The target is a DUF4258 domain-containing protein from Methanomicrobia.

Target sequence: MVMIEYYKHAEDQIKERMIRKEEVEMTIKNPIEVVNGRDDRKIAHKVFDDKVLRVIYEKEDDKIIVVSAYRTNPRRYSRR

Starting antibody Fv, numbered sequentially along each chain: VH: QVQLVESGGGVAQPGRSLRLSCAASGFTFSNHAMHWVRQAPGKGLEWVAGIGHDGNNKYYTDSVKGRFTISRDNSRSTLYLDINSLRAEDTAVYYCARENKSLFIPALNLWGLGTLVTVSS VL: DIQVTQSPSSLSAFVGDRVTITCRASQGVGEDYNWYQQKPGRAPKLLISSVLGPQRGVPSRFTASGSGTHFTLTISSLQPEDFATYYCQQDDDSDYSAFGGGTKVDIK

Co-folded model of the target and the binder:
Amino acid sequence: MVMIEYYKHAEDQIKERMIRKEEVEMTIKNPIEVVNGRDDRKIAHKVFDDKVLRVIYEKEDDKIIVVSAYRTNPRRYSRR
Amino acid sequence: QVQLVESGGGVAQPGRSLRLSCAASGFTFSNHAMHWVRQAPGKGLEWVAGIGHDGNNKYYTDSVKGRFTISRDNSRSTLYLDINSLRAEDTAVYYCARENKSLFIPALNLWGLGTLVTVSS
Amino acid sequence: DIQVTQSPSSLSAFVGDRVTITCRASQGVGEDYNWYQQKPGRAPKLLISSVLGPQRGVPSRFTASGSGTHFTLTISSLQPEDFATYYCQQDDDSDYSAFGGGTKVDIK
């Protein structure tokens, strides 16, 4: 079972941005897309209602550490 | 090599039409949304138009709607901009730009050298 | 169209200086923004994606931050090769993109 942990600043951001940890964890476990970001980080996307949740995380052998999470506009998906 | 090459610029009179082309090579053209960005002499960058990977979704800045048409031919790896009813304010270098491959990450990560359009009477 | 206002429009600085360039969008924006560098007579090149980070070959002295309507590009120790015009790009509306007016960075 992969443990999901959060950097302090990520917990603060998620609370400030009204993002539930359940949504963050759903995005990590079942993303529509995962891409490589900077510093060996992963970027996962999942659609909720009319927004995309972006979760930036670091992956270690048996845990995931959430670096940041925020919402973005899904209309870019339809532009493709 | 990975590149975008624009062509079709030149001098034209107001009210005339031009077709700009952008030939892509070194990557899978049909995987990317594509854009035109222009720069008037001595001025900043202005986004003009964008087109989805399959050519179905097209978007334009307000000042060119109804006059410009973006299109693509994926079998020829070529992007087009048809510029109709040219105006003096359309004078600019026109750049072809490739959008990042991701579904949700907008970035223009490859640019051509541009082609100059000059509109003068 | 969405307007992106970039400040300053130009600046002069000494080699080694810390430089900060600011962009503001005319209406509410997401977290996605990009910074481009353009040298005279050249095409722009992508410098930093807010999401993907700095592009290959971009020195660590270039950093970007911001959210909402306010974004910054910082050059922590200006080098001679950094004298160029810098553009931000905001894509808050998925129908189109908007560039800032540019910031010309000159050596003093």

All structures and outcomes here are a model's predictions, and none has been verified by experiment.

The first variant combined heavy-chain D54Q+E99Y+L103E. Asp54 in CDR-H2 and Glu99 in CDR-H3 had no stable contacts, while Leu103, also in CDR-H3, lay against target Glu33 and Arg80 and hydrogen-bonded to Glu33 through its backbone. Versus the starting design, this variant was probably a far weaker binder. The model could not place it reliably. A new carboxylate beside Glu33 may have been repelled, though the other swaps could share the blame.

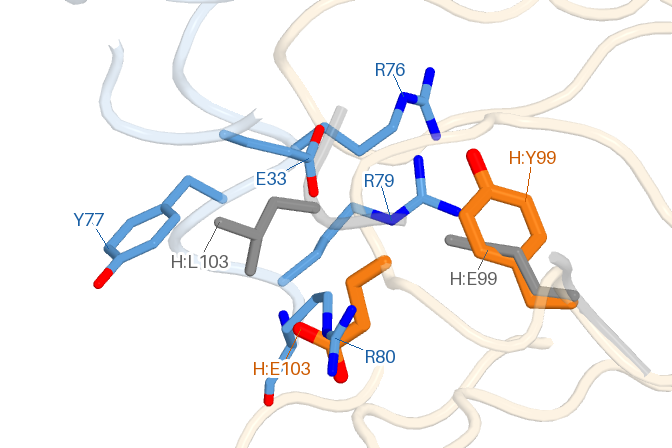
Heavy-chain L103E and E99Y laid onto the earlier pose near target Glu33, Arg76 and Arg80, with old side chains gray, new ones orange and target residues blue. In every panel, a dashed line is a polar contact in that particular model; some don't hold up in repeat predictions, and the text doesn't count them.

Next came heavy-chain S102Y+F104L with light-chain D91Y. In CDR-H3, Ser102 hydrogen-bonded to target Glu33, and Phe104 nestled among Ile32, Glu33, His45, Val52 and Tyr77, its backbone bonded to Arg54. Asp91 in CDR-L3 formed a salt bridge with target Arg76. The predicted consequence for complex formation was a loss. Again no dependable pose emerged, so the cause was unclear, but the swaps removed an aromatic ring from a largely hydrophobic patch and altered both polar partners.

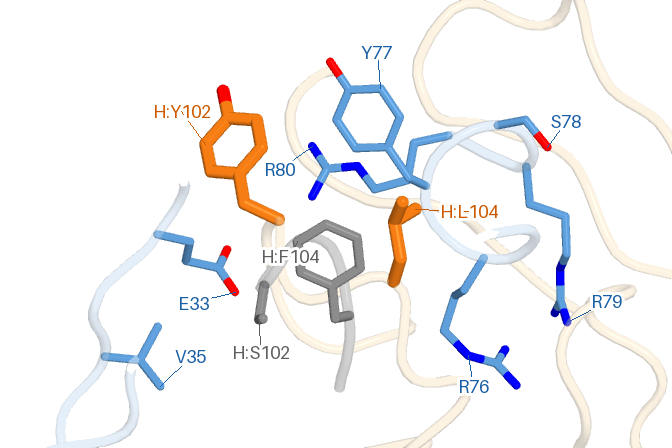
Heavy-chain F104L and S102Y laid onto the earlier pose near target Glu33, Val35 and Tyr77.

Heavy-chain P106L replaced a CDR-H3 proline that had no lasting contact with the target. Swapped into the starting design, it boosted predicted binding, and this variant became the incumbent. Leu106 only grazed target Tyr77. Elsewhere, light-chain Asp93 gained a salt bridge to target Lys51, and heavy-chain Leu103 left Arg80. With so little direct contact, the benefit may have come from freeing the loop of proline's backbone constraint.

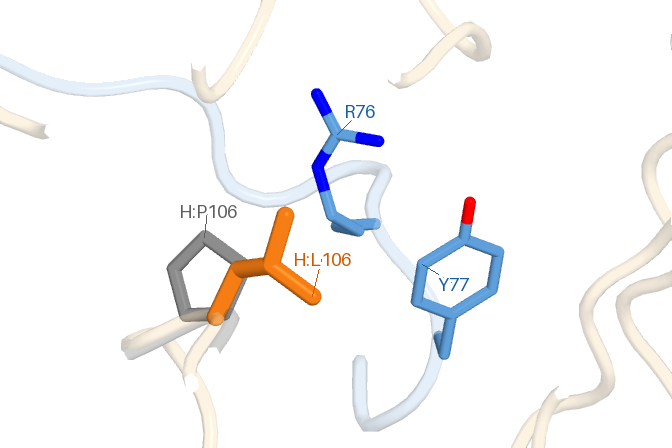
Heavy-chain P106L beside target Arg76 and Tyr77.

Another variant joined heavy-chain A33P to light-chain D32K+Y96R. Ala33 in CDR-H1 brushed target Tyr77, and Tyr96 in CDR-L3 brushed Arg76. Asp32 in CDR-L1 held a salt bridge to target Arg54 and a hydrogen bond to Tyr70. With these swaps, the binder was expected to bind less tightly. Pro33 packed on Tyr77, Arg96 found no partner, and Lys32 rested on Tyr70 without either polar interaction. Reversing the charge beside Arg54 was a plausible cause, although salt bridges elsewhere also rearranged.

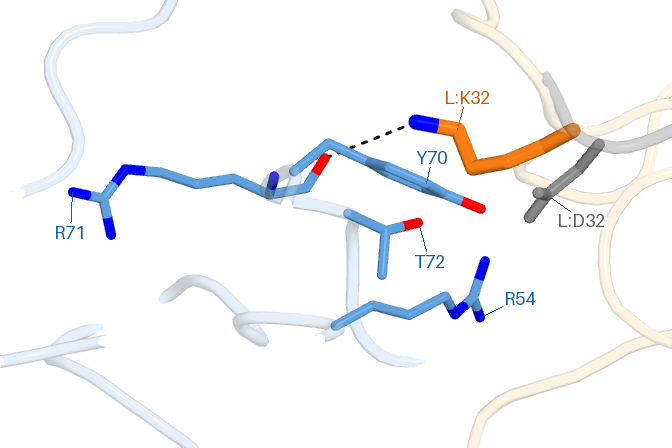
Light-chain D32K near target Arg54 and Tyr70.

Heavy-chain L103Y put an aromatic ring where leucine had packed on target Ile32 and Glu33. The model's verdict was that it bound about the same, so the incumbent stayed. Tyr103 kept the backbone hydrogen bond to Glu33 and traded Ile32 for Tyr77 and Arg80, while neighboring Phe104 lost touch with target Pro74. The gains and losses apparently canceled.

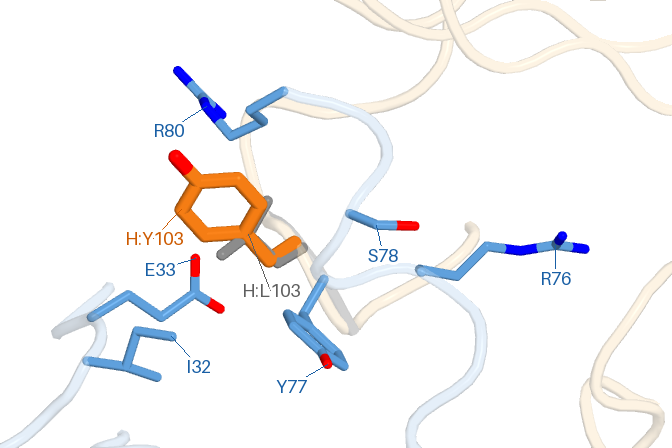
Heavy-chain L103Y among target Ile32, Glu33, Tyr77 and Arg80.

In heavy-chain G50L+L103H+F104A, the swaps fell on Gly50, which made no contact from CDR-H2, on Leu103 beside target Ile32 and Glu33, and on Phe104, which covered those residues plus His45, Val52 and Pro74. Against the incumbent, this was probably the weaker binder. Leu50 reached nothing, and His103 lost the bond to Glu33 and merely skimmed the target's C-terminal tail. Ala104 retained only His45 and the backbone bond to Arg54. Stripping hydrophobic bulk from the loop tip likely cost more than new light-chain hydrogen bonds repaid.

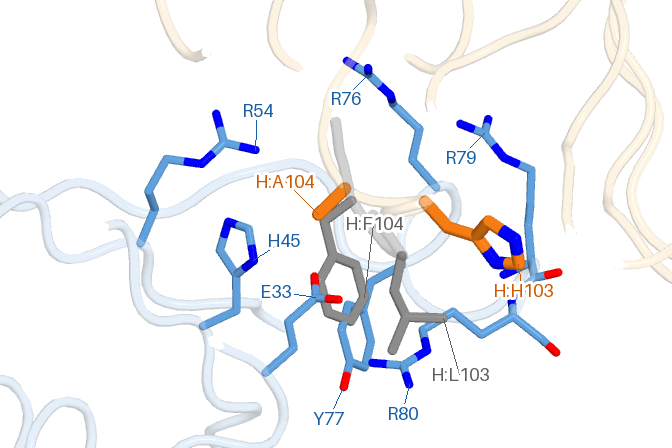
Heavy-chain F104A and L103H near target Glu33, His45, Arg54 and Tyr77.

Light-chain Y96R then appeared alone, replacing the tyrosine that lightly touched target Arg76. It made no clear difference to predicted complex formation and was not kept. Arg96 had no stable contact, and light-chain Asp32 and Asp93 lost their links to target Tyr70 and Lys51. This suggested that the earlier combination containing Y96R had suffered mainly from light-chain D32K, heavy-chain A33P or both.

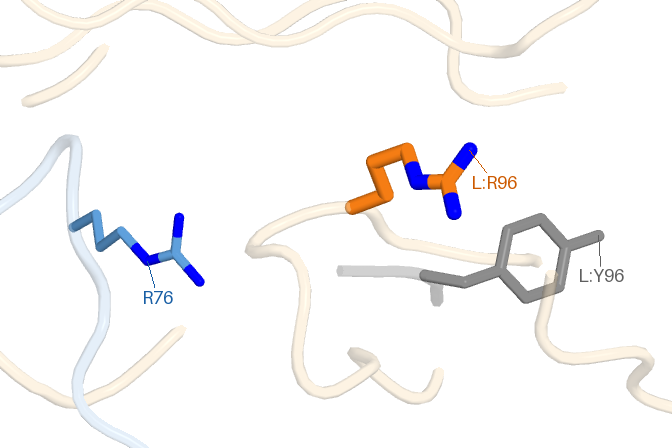
Light-chain Y96R beside target Arg76.

Heavy-chain F104N was paired with light-chain D91G+Y96H. Phe104 occupied the patch around target His45 and Val52, Asp91 formed a salt bridge with Arg76, and Tyr96 sat at that arginine's edge. Swapped into the incumbent, the set severely impaired predicted binding. The model settled on no trustworthy pose. A small polar amide seemed a poor match for the hydrophobic patch, but its effect could not be separated from the light-chain swaps.

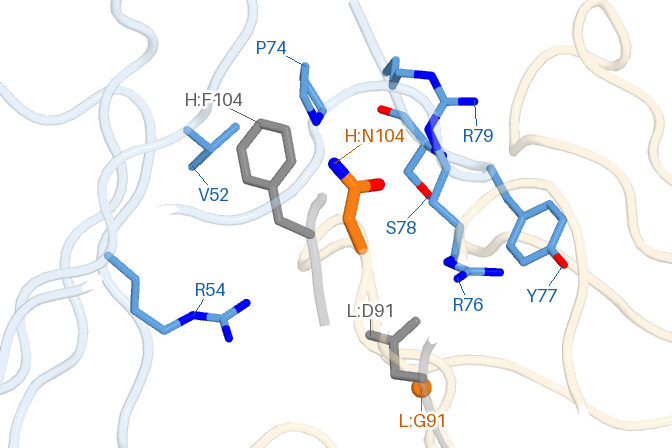
Heavy-chain F104N and light-chain D91G laid onto the earlier pose near target Val52, Arg54, Pro74 and Arg76.

The next variant carried heavy-chain G50E+F104L and light-chain S50K. Gly50 had no partner, Phe104 filled its usual patch, and Ser50 in CDR-L2 just reached target Arg38. The binder was expected to hold on less tightly. Yet Glu50 formed salt bridges with target Arg75, Arg76 and Arg80, and the backbone of Lys50 bonded to Arg38. Leu104 kept His45, Val52 and Pro74 but lost Ile32 and the backbone bond to Arg54. Exposed salt bridges often yield little net energy, and these may not have offset a poorer fit at 104.

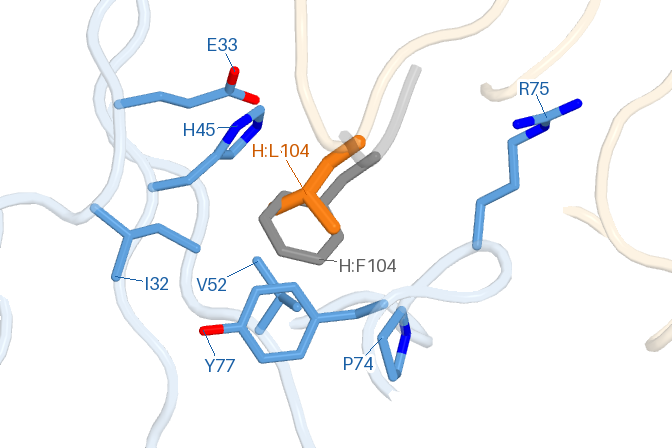
Heavy-chain F104L among target Ile32, His45, Val52 and Pro74.

Heavy-chain S102R replaced the serine that hydrogen-bonded to target Glu33. In the model, this variant bound the target worse. Although arginine could in principle pair with glutamate, Arg102 lay against Val35 instead, and the hydrogen bond disappeared. The short serine probably suited the distance to Glu33 better.

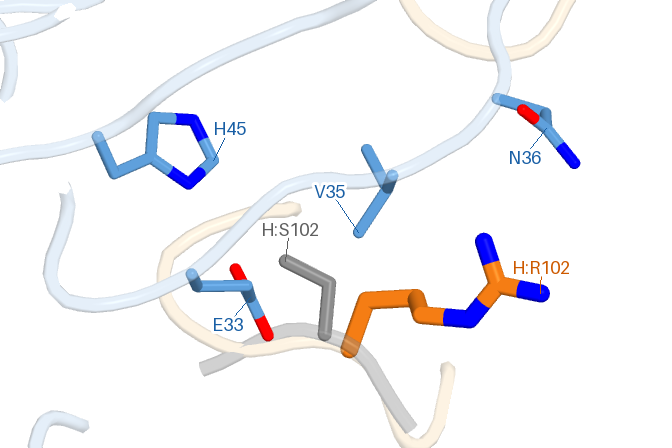
Heavy-chain S102R near target Glu33 and Val35.

Heavy-chain N100I+K101Q+L106Y changed CDR-H3 on both sides of its tip. Asn100 and Lys101 made no persistent contacts, and Leu106 only grazed target Tyr77. This variant was probably the stronger binder, and it became the incumbent. Ile100 and Gln101 still had no partners, but Tyr106 packed on target Arg75 and hydrogen-bonded to its backbone. That contact may have helped, as may shedding a positive charge near an arginine-rich surface, but no swap was tested separately. The gain came despite the loss of salt bridges from light-chain Asp91 and Asp93.

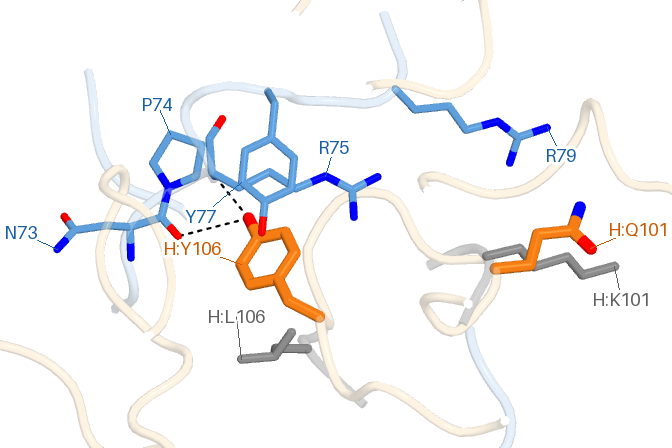
Heavy-chain L106Y and K101Q near target Asn73, Pro74 and Arg75.

Heavy-chain N57D altered a CDR-H2 asparagine that rested on target Tyr77. The predicted effect on complex formation was a gain, so this variant took over as the incumbent. Asp57 rested on the same tyrosine, and the contacts did not explain the improvement. Longer-range attraction to the arginines of the target's tail was one possibility.

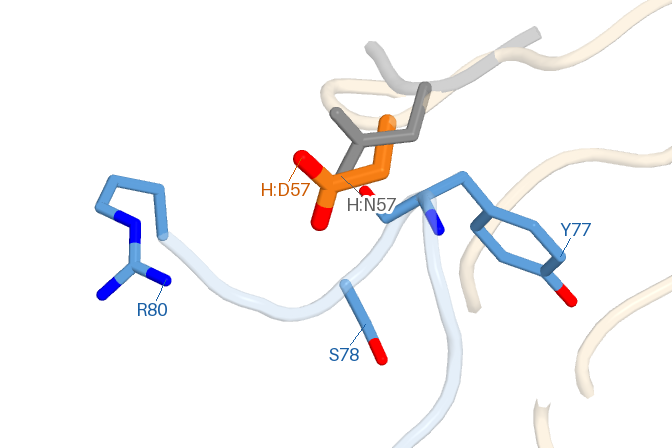
Heavy-chain N57D near target Tyr77, Ser78 and Arg80.

Light-chain Y96G removed the side chain that brushed target Arg76. Swapped into the incumbent, it impaired predicted binding. Gly96 had no stable contact, but neither had the earlier, tolerated arginine. A sizable side chain here may therefore have supported the surrounding loops, or glycine may have made CDR-L3 too flexible.

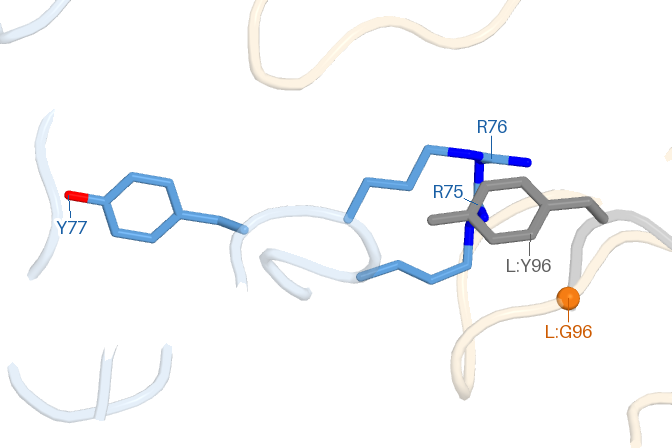
Light-chain Y96G near target Arg75, Arg76 and Tyr77.

Heavy-chain Y59Q replaced a CDR-H2 ring that lay against target Arg76 and Tyr77. With it, the binder was expected to bind about as tightly, and the incumbent stood. Gln59 made no lasting contact, and light-chain Glu31 lost its salt bridge to target Arg17. Those interactions seemed to contribute little.

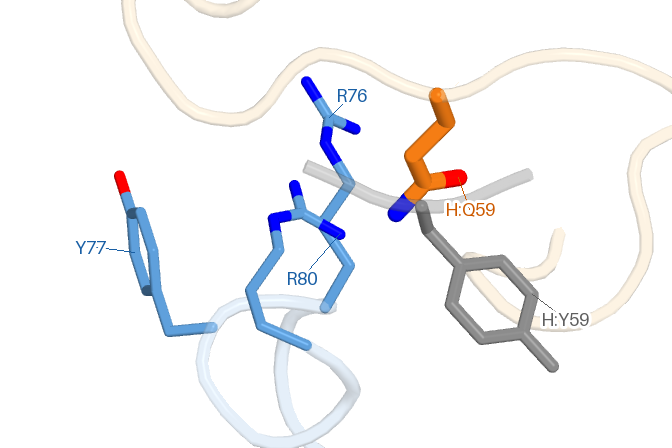
Heavy-chain Y59Q near target Arg76, Tyr77 and Arg80.

Heavy-chain A33L enlarged the CDR-H1 alanine, which by then lightly touched target Arg75. Modelled binding came out about the same, and the swap was not kept. Leu33 packed on Arg75, while light-chain Ser94 and Tyr96 picked up hydrogen bonds to the same target loop. The contacts did not reveal why these additions brought no benefit.

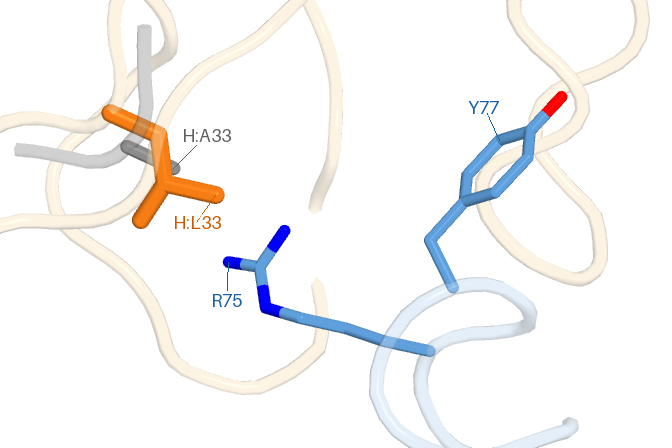
Heavy-chain A33L beside target Arg75 and Tyr77.

The best design overall carried heavy-chain N57D+N100I+K101Q+P106Y and the original light chain. It was predicted to bind far better than the start, with moderate confidence in the modelled interface.

Final sequences: VH: QVQLVESGGGVAQPGRSLRLSCAASGFTFSNHAMHWVRQAPGKGLEWVAGIGHDGNDKYYTDSVKGRFTISRDNSRSTLYLDINSLRAEDTAVYYCAREIQSLFIYALNLWGLGTLVTVSS VL: DIQVTQSPSSLSAFVGDRVTITCRASQGVGEDYNWYQQKPGRAPKLLISSVLGPQRGVPSRFTASGSGTHFTLTISSLQPEDFATYYCQQDDDSDYSAFGGGTKVDIK

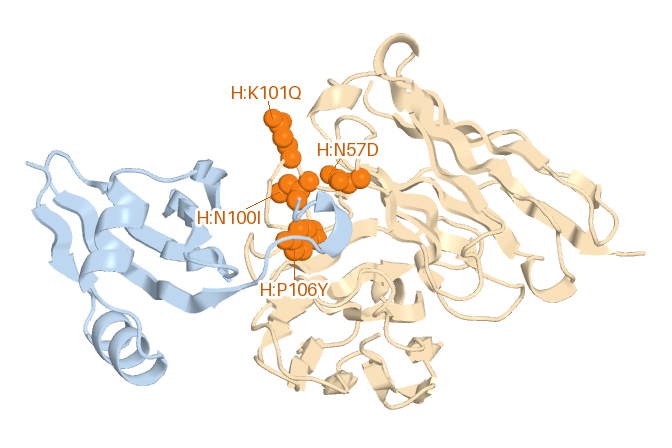
The final complex, with the target pale blue, the binder pale orange and side chains that differ from the start as orange spheres.

The predictions favored a hydrophobic CDR-H3 tip against the target's strands. That meant heavy-chain Phe104 on Ile32, His45, Val52 and Pro74, with Ile105 alongside on Val35 and His45. Every variant that replaced Phe104 fared worse, though each carried other swaps too. Heavy-chain 103 accepted leucine or tyrosine, both keeping a backbone bond to target Glu33, while 102 did better with a small hydrogen-bonding serine than with arginine.

Along the target's arginine-rich tail, the model preferred aspartate at heavy-chain 57 and tyrosine at 106, the latter together with Ile100 and Gln101. Light-chain Asp32, facing target Arg54, also looked worth keeping, whereas heavy-chain 33 and 59 had some latitude. The predictions argued against proline at heavy-chain 106, glycine at light-chain 96 and, less directly, a smaller or polar residue at heavy-chain 104, even when new contacts appeared elsewhere.